Target, the small ribosomal subunit protein uS19 from candidate phyla bacteria: MARSLKKGPFVDPRVLRKIKKAKSKEEPIKTWARACTIVPEMIGYTFLVHNGKEFVSVKIVEDMVGHRLGEFAPTTKFHRHGGKMQEKMEREEKEKKAKIAFEEKPAKGT

Starting minibinder, 81 residues: DQEYYRREVRDMEEFLSNFEARAENGEDLEKILKYSKELFEYIAEEIEDNDDLDEEIVRRMRRLLIRIRRLIRRIIRMLAQ

Predicted structure:
Amino acid sequence: MARSLKKGPFVDPRVLRKIKKAKSKEEPIKTWARACTIVPEMIGYTFLVHNGKEFVSVKIVEDMVGHRLGEFAPTTKFHRHGGKMQEKMEREEKEKKAKIAFEEKPAKGT
Amino acid sequence: DQEYYRREVRDMEEFLSNFEARAENGEDLEKILKYSKELFEYIAEEIEDNDDLDEEIVRRMRRLLIRIRRLIRRIIRMLAQ
Repeated sequence: MARSLKKGPFVDPRVLRKIKKAKSKEEPIKTWARACTIVPEMIGYTFLVHNGKEFVSVKIVEDMVGHRLGEFAPTTKFHRHGGKMQEKMEREEKEKKAKIAFEEKPAKGT
Repeated sequence: DQEYYRREVRDMEEFLSNFEARAENGEDLEKILKYSKELFEYIAEEIEDNDDLDEEIVRRMRRLLIRIRRLIRRIIRMLAQ
């Protein structure tokens, strides 16, 4: 049988398969595929992407297309430190989550 | 492509090394056990379902599976004590 194999953009087929199986965009999709390129079909979905320590929630928006999932769940290199570093990272993570949630939550009330 | 999977393997090798070091220090044993089992399944499914992987990449993935199983066994033993 003929193969219609066209080597287009290299998107992880397991990620695409999970998207197709998801019942709604509100269902978070757990993945280890940090290298997967974000494509338009992913917009509106929330991914749980592992950063080496834990799964980080990443809501996909249009501006993220073309980047990789792992860019939004940075790996941590905790070789040094101090509680000072941990406090700073907690604040930055909180601000990052709030900023992402703010952009993703279009002002439906308006 | 093979560059995508090579990058994925590199990340997994780094993650597993981190899991091993933290487990040796007794840190987050139950969390690491859970994540190790999930990562094992993820890699095993990739090897089984992806016929396009280079032999080098498959070899590295199988090596990761051996390391993960060893880590899981070690953590279970530590938790039983």

The binder meets the target mainly through its first two helices. Its Phe15, Tyr35, Glu38, Leu39 and Tyr42 gather around target Trp32, while its Tyr4 lies against target Asp12, Ala35 and Cys36. Its acidic side chains pair with target Arg14 and Lys30.

Every structure here is computed, and every verdict on binding is inferred from those models without any measurement. Each mutant is built on and compared with the reference, the best design so far. Mutations always belong to the binder.

## Mutant 1

Q: What do Glu38Val and Tyr42Thr do?

A: They are predicted to weaken binding greatly, so the reference stays. Glu38 forms a salt bridge with target Lys30, and both original residues rest on target Trp32. The mutant has no reliable pose, but its shorter side chains plausibly leave that ring less covered.

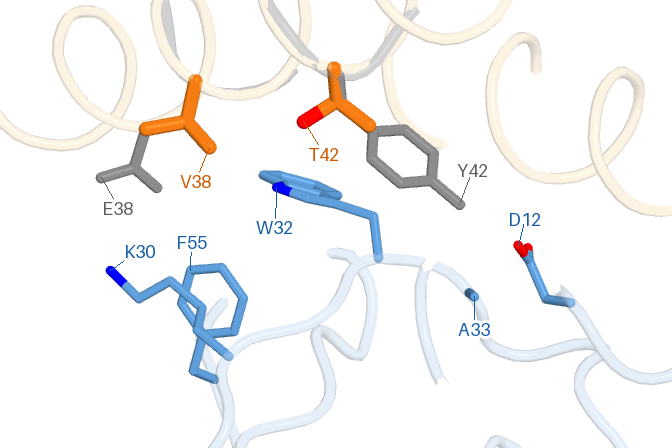
Glu38Val and Tyr42Thr on the earlier pose near target Lys30 and Trp32, with old side chains gray, new ones orange and target residues blue. Dashes in these pictures mark polar contacts in a single prediction; the text follows the consensus of the predictions, so the two can differ.

## Mutant 2

Q: How do Asp1Glu and Asp49Asn fare?

A: Predicted binding is about the same, and neither is kept. Glu1 still touches target Phe10. Neutral Asn49 gives up the salt bridge to target Arg14, which seems dispensable here.

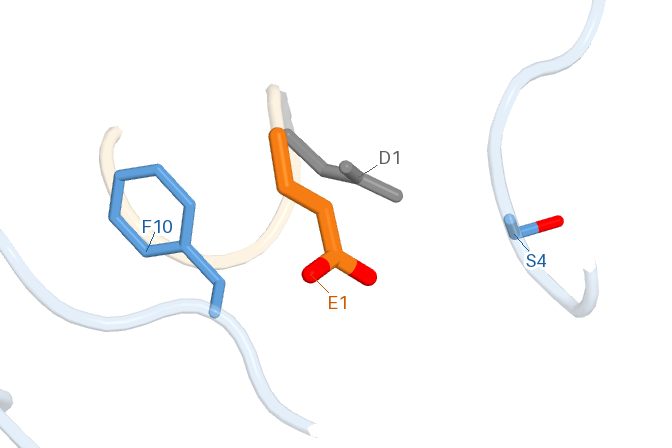
Asp1Glu with target Ser4 and Phe10, the old binder laid onto the new pose.

## Mutant 3

Q: What follows from Val9Ala and Glu41Asp?

A: Predicted binding hardly moves, so the reference stands. Neither position has a steady target contact before or after, although binder Phe15 loses touch with target Thr75.

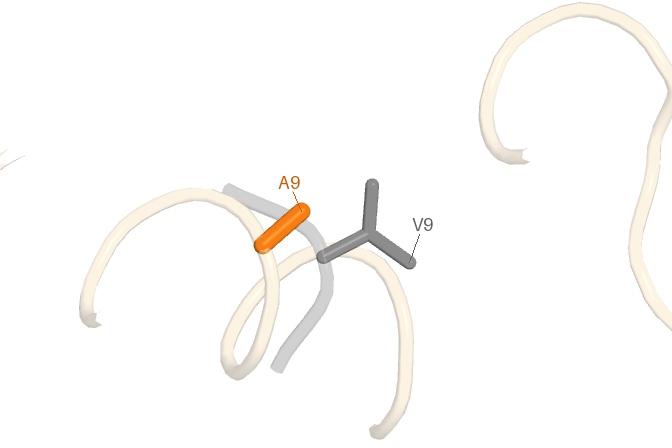
Val9Ala, with no target residue near enough to draw.

## Mutant 4

Q: What about Glu14Ala with Glu45Met?

A: The pair is predicted to impair binding and is dropped. Glu14 only grazes target Lys77, while Glu45 forms a salt bridge with target Arg14. Both charges disappear, but without a trustworthy pose the cause remains uncertain.

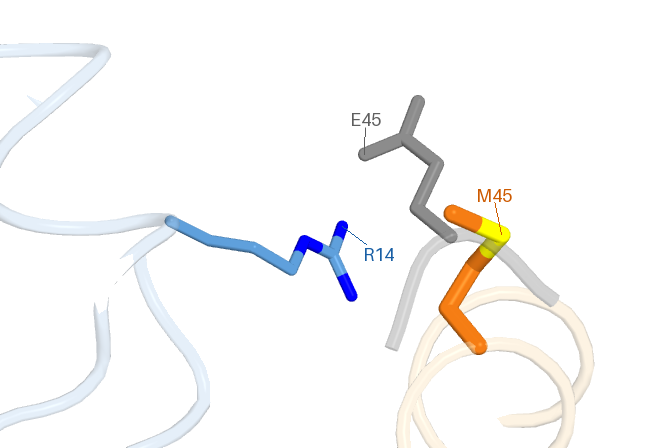
Glu45Met beside target Arg14.

## Mutant 5

Q: How does binding respond to Tyr35Phe and Tyr42Phe?

A: It is predicted to weaken, and both tyrosines stay. Phe35 keeps the contacts with target Trp32, His50, Glu54 and Phe55. Phe42 remains on target Trp32 and adds Ala33 and Arg14, the latter with a backbone hydrogen bond. However, the pose shifts and binder Tyr4 leaves target Cys36. One or both hydroxyls may help seat the binder.

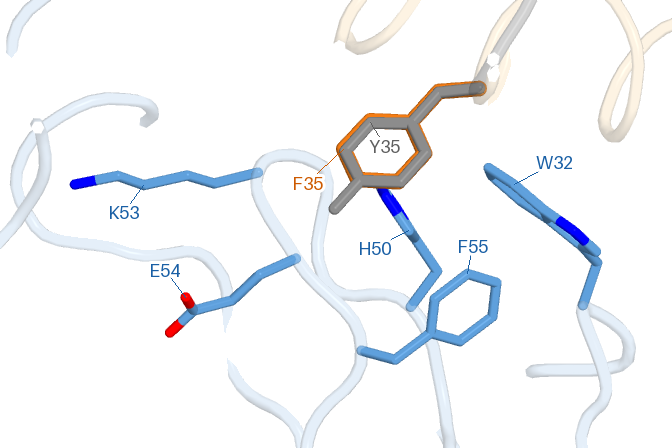
Tyr35Phe among target Trp32, His50, Glu54 and Phe55, the old binder laid onto the new pose.

## Mutant 6

Q: What comes of Glu8Gln and Glu46Ile?

A: They are predicted to strengthen binding, making a new reference. Both glutamates sat near target Asp12, so removing them probably relieves repulsion. Gln8 now rests on target Ala33, and Ile46 on target Arg14. Binder Tyr42 also gains a hydrogen bond to target Asp12, and binder Asp49 a salt bridge to target Arg17.

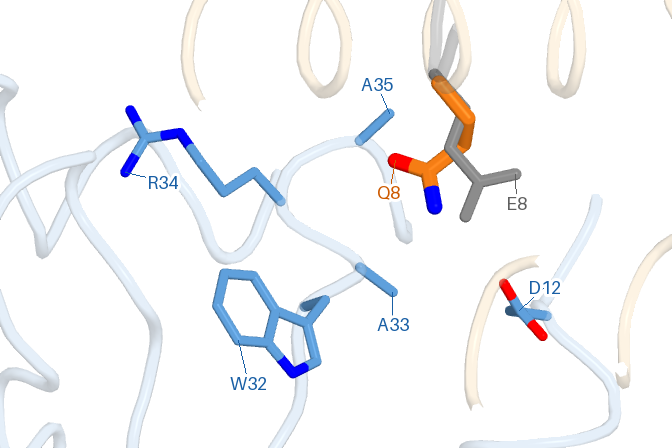
Glu8Gln near target Asp12 and Ala33, the old binder laid onto the new pose.

## Mutant 7

Q: What happens with Arg22Met and Asp49Glu?

A: Binding is predicted to improve, and both are carried forward. Arg22 only brushed target Lys53, whereas nonpolar Met22 lies against target Phe78. The longer Glu49 preserves the salt bridges to target Arg14 and Arg17. Binder Asn18 gains hydrogen bonds to the target backbone at Gly52 and Thr76. Either mutation could be responsible.

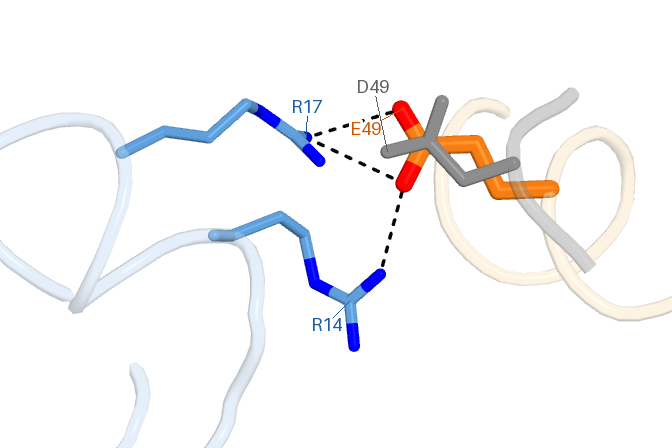
Asp49Glu with target Arg14 and Arg17.

## Mutant 8

Q: Where do Tyr4Phe and Tyr42Ser lead?

A: They are predicted to impair binding severely and are discarded. Phe4 keeps the packing against target Phe10, Asp12, Ala35 and Cys36 but, lacking a hydroxyl, loses the hydrogen bond to Asp12. Little Ser42 hydrogen-bonds to target Arg14 but leaves Trp32. Both losses are plausible causes.

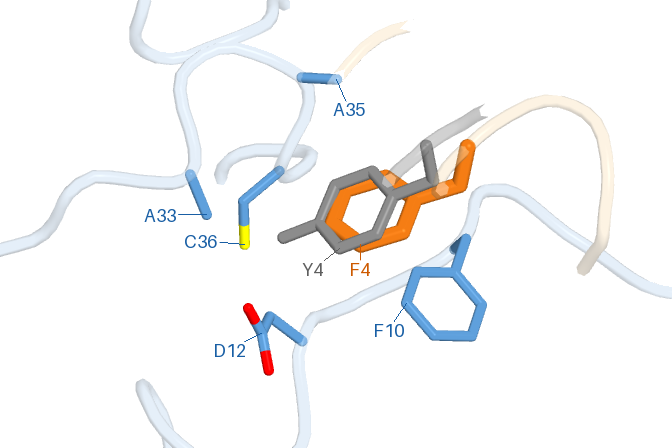
Tyr4Phe among target Phe10, Asp12, Ala35 and Cys36.

## Mutant 9

Q: How do Asp1Ser and Glu27Val compare with the reference?

A: They are predicted to strengthen binding, and this mutant takes over. Ser1 has only a light touch on target Phe10. Glu27 had no steady partner, but Val27 settles against target Phe78, probably extending a hydrophobic patch. Binder Gln8 also gains hydrogen bonds to the target backbone at Arg34 and Ala35.

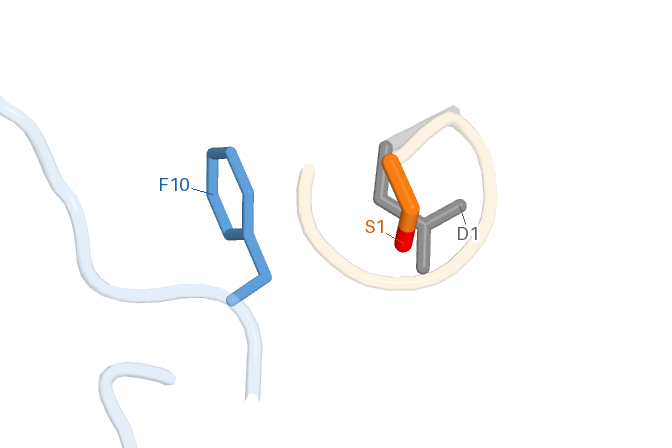
Asp1Ser beside target Phe10.

## Mutant 10

Q: What is the effect of Asp11Gln and Ile46Tyr?

A: The models predict much weaker binding, so neither is retained. Gln11 replaces a salt bridge to target Arg34 with a hydrogen bond and packing. Tyr46 stays on target Arg14 and hydrogen-bonds to Asp12, but binder Tyr5 loses its hold on target Phe10 and Arg14. The missing charge or the bulkier ring may outweigh the new contacts.

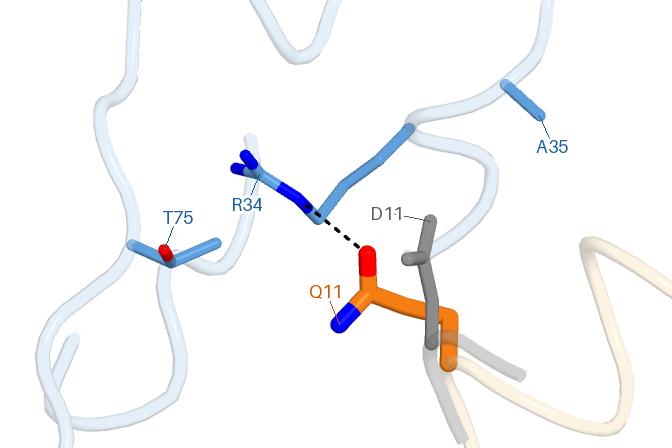
Asp11Gln near target Arg34, Ala35 and Thr75.

## Mutant 11

Q: What do Tyr4Arg and Glu49Gly bring?

A: They are predicted to weaken binding, leaving the reference in place. Arg4 hydrogen-bonds to target Thr37 and the Ala35 backbone, but loses Asp12 and brings positive charge near Arg68. Gly49 forfeits the salt bridges to target Arg14 and Arg17, and glycine also tends to loosen helices.

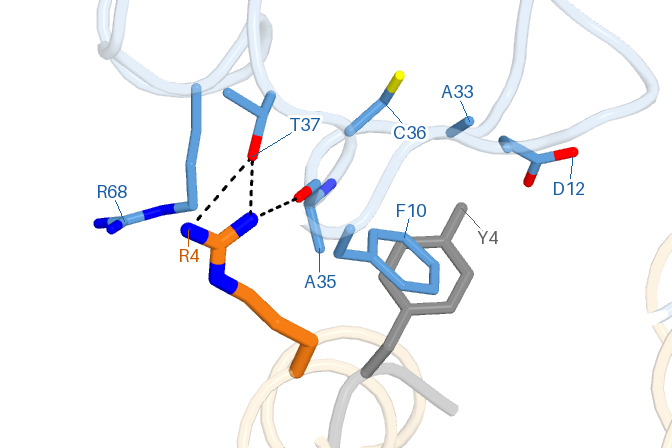
Tyr4Arg near target Asp12, Ala35, Thr37 and Arg68.

## Mutant 12

Q: What results from Met12Phe and Phe15Leu?

A: This pair is predicted to improve binding and becomes the reference. Phe12 grazes target Trp32, where Met12 had no steady contact. Leu15 keeps target Trp32 and Arg34 but lets go of His50, Asn51, Gly52 and Thr75. New hydrogen bonds join binder Gln8 to target Asp12 and binder Asp11 to the target Ala35 backbone. Perhaps the helix sits better, though the contacts give no clear explanation.

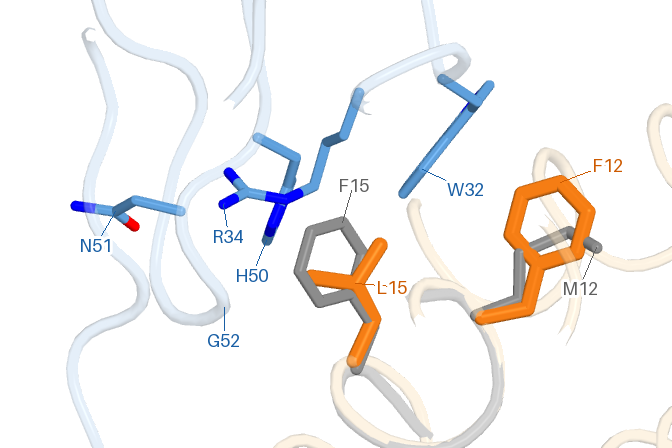
Phe15Leu and Met12Phe near target Trp32, Arg34 and His50, the old binder laid onto the new pose.

## Mutant 13

Q: How do Tyr4Met and Asn25Tyr turn out?

A: Binding is predicted to weaken, and both are set aside. Tyr25 reaches beyond target Phe78 to Arg80 and Met85. Met4, however, loses the hydrogen bond to target Asp12 and the packing on Ala35 and Cys36, and the pose shifts. Tyr4 may be acting as an anchor.

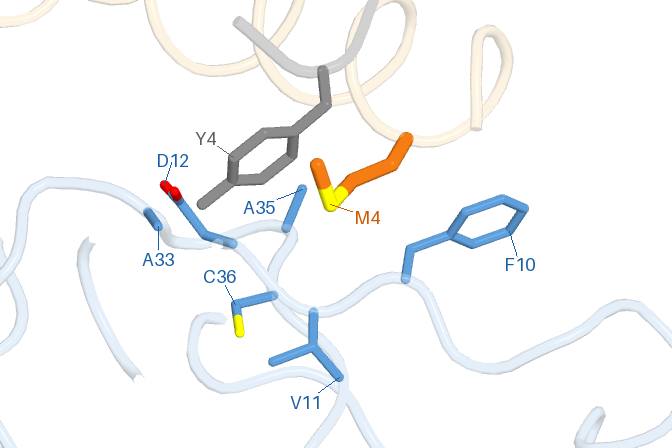
Tyr4Met near target Phe10, Val11, Asp12 and Ala35.

## Mutant 14

Q: What about Glu14Asp and Tyr35His?

A: Predicted binding is essentially unchanged, as is the reference. The shorter Asp14 no longer reaches target Thr75. His35 loses target Glu54, but keeps Trp32, His50 and Phe55 and hydrogen-bonds to His50. Another polar ring appears acceptable here.

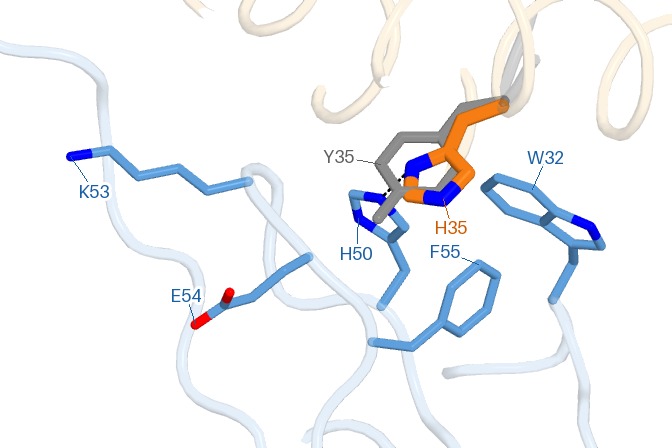
Tyr35His among target Trp32, His50, Glu54 and Phe55.

## Mutant 15

Q: What do Ser1Thr and Phe12Tyr do?

A: They are predicted to weaken binding sharply and are dropped. Thr1 stays on target Phe10. Tyr12 presses against target Trp32 and hydrogen-bonds to its backbone, but binder Gln8 and Asp11 lose their hydrogen bonds to target Asp12 and Ala35. The added hydroxyl may nudge the helix, though the contacts hardly explain so large a drop.

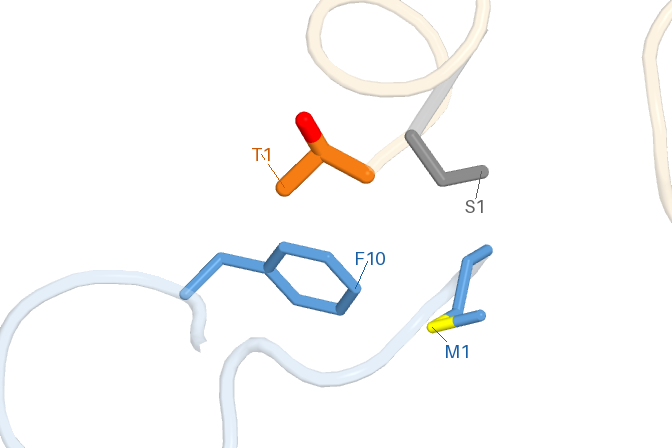
Ser1Thr with target Met1 and Phe10.

## Mutant 16

Q: How do Phe19Asn and Ala21Val fare?

A: They are predicted to impair binding, so the reference holds. Asn19 trades ring packing on target Trp32 and His50 for a hydrogen bond to the Gly52 backbone, which binder Asn18 loses. Val21 lacks alanine's contact with target Phe78. The lost nonpolar packing is a likely cause.

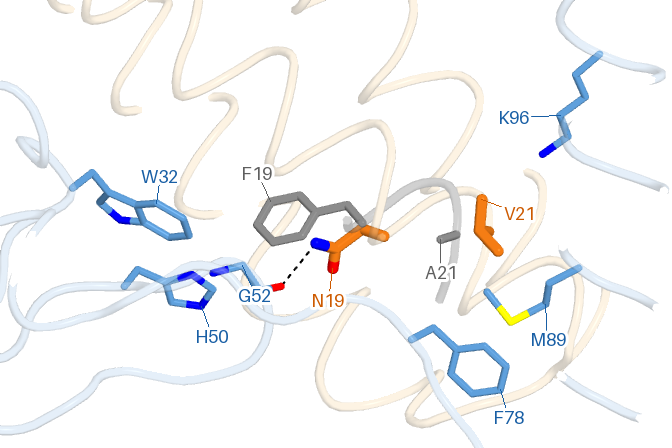
Phe19Asn and Ala21Val near target Trp32, His50, Gly52 and Phe78.

## Mutant 17

Q: What follows from Asn25Asp and Glu45Ile?

A: Predicted binding stays about level, and neither is adopted. Asp25 keeps target Phe78 and adds Arg80 and Lys84. Ile45 gives up the salt bridge to target Arg14, which binder Tyr5 and Ile46 now contact. Gains and losses may cancel.

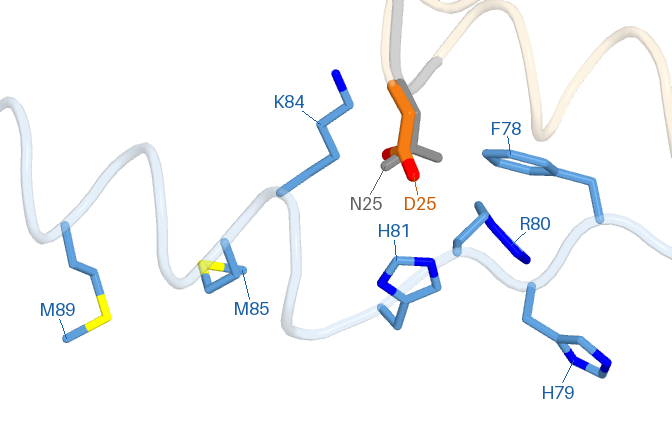
Asn25Asp near target Phe78, Arg80 and Lys84.

## The overall best

Mutant 12 is the best design, with a confidently modelled interface and far stronger predicted binding than the start. It carries Asp1Ser, Glu8Gln, Met12Phe, Phe15Leu, Arg22Met, Glu27Val, Glu46Ile and Asp49Glu.

Final sequence: SQEYYRRQVRDFEELLSNFEAMAENGVDLEKILKYSKELFEYIAEIIEENDDLDEEIVRRMRRLLIRIRRLIRRIIRMLAQ

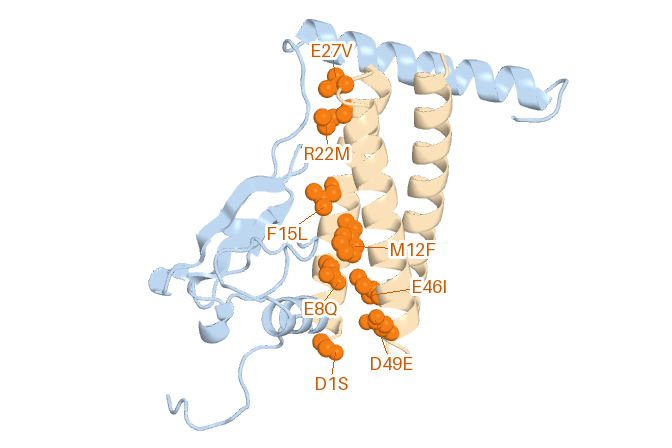
The final complex, with the target pale blue, the binder pale orange and side chains that differ from the start as orange spheres.

## What this target wants

Because the mutations come in pairs, lessons about single positions are inferences. The predictions favor covering target Trp32 with binder Leu15, Phe19, Leu39, Tyr42 and a polar ring at 35, with Glu38 pairing with target Lys30. Around target Phe78 they favor nonpolar Ala21, Met22 and Val27, while binder Asn18 hydrogen-bonds to the nearby backbone.

Near target Asp12, they favor binder Tyr4 and uncharged Gln8 and Ile46. Acidic side chains suit binder position 11, beside target Arg34, and position 49, facing target Arg14 and Arg17. The charge at 45 appears more negotiable.

The predictions argue against acids beside target Asp12, replacing binder Tyr4 or Tyr42, and trading Phe19 for a small polar residue. Tyrosine at 12 or 46 also warrants caution: each adds a hydrogen bond, yet each appears in a mutant with far weaker predicted binding.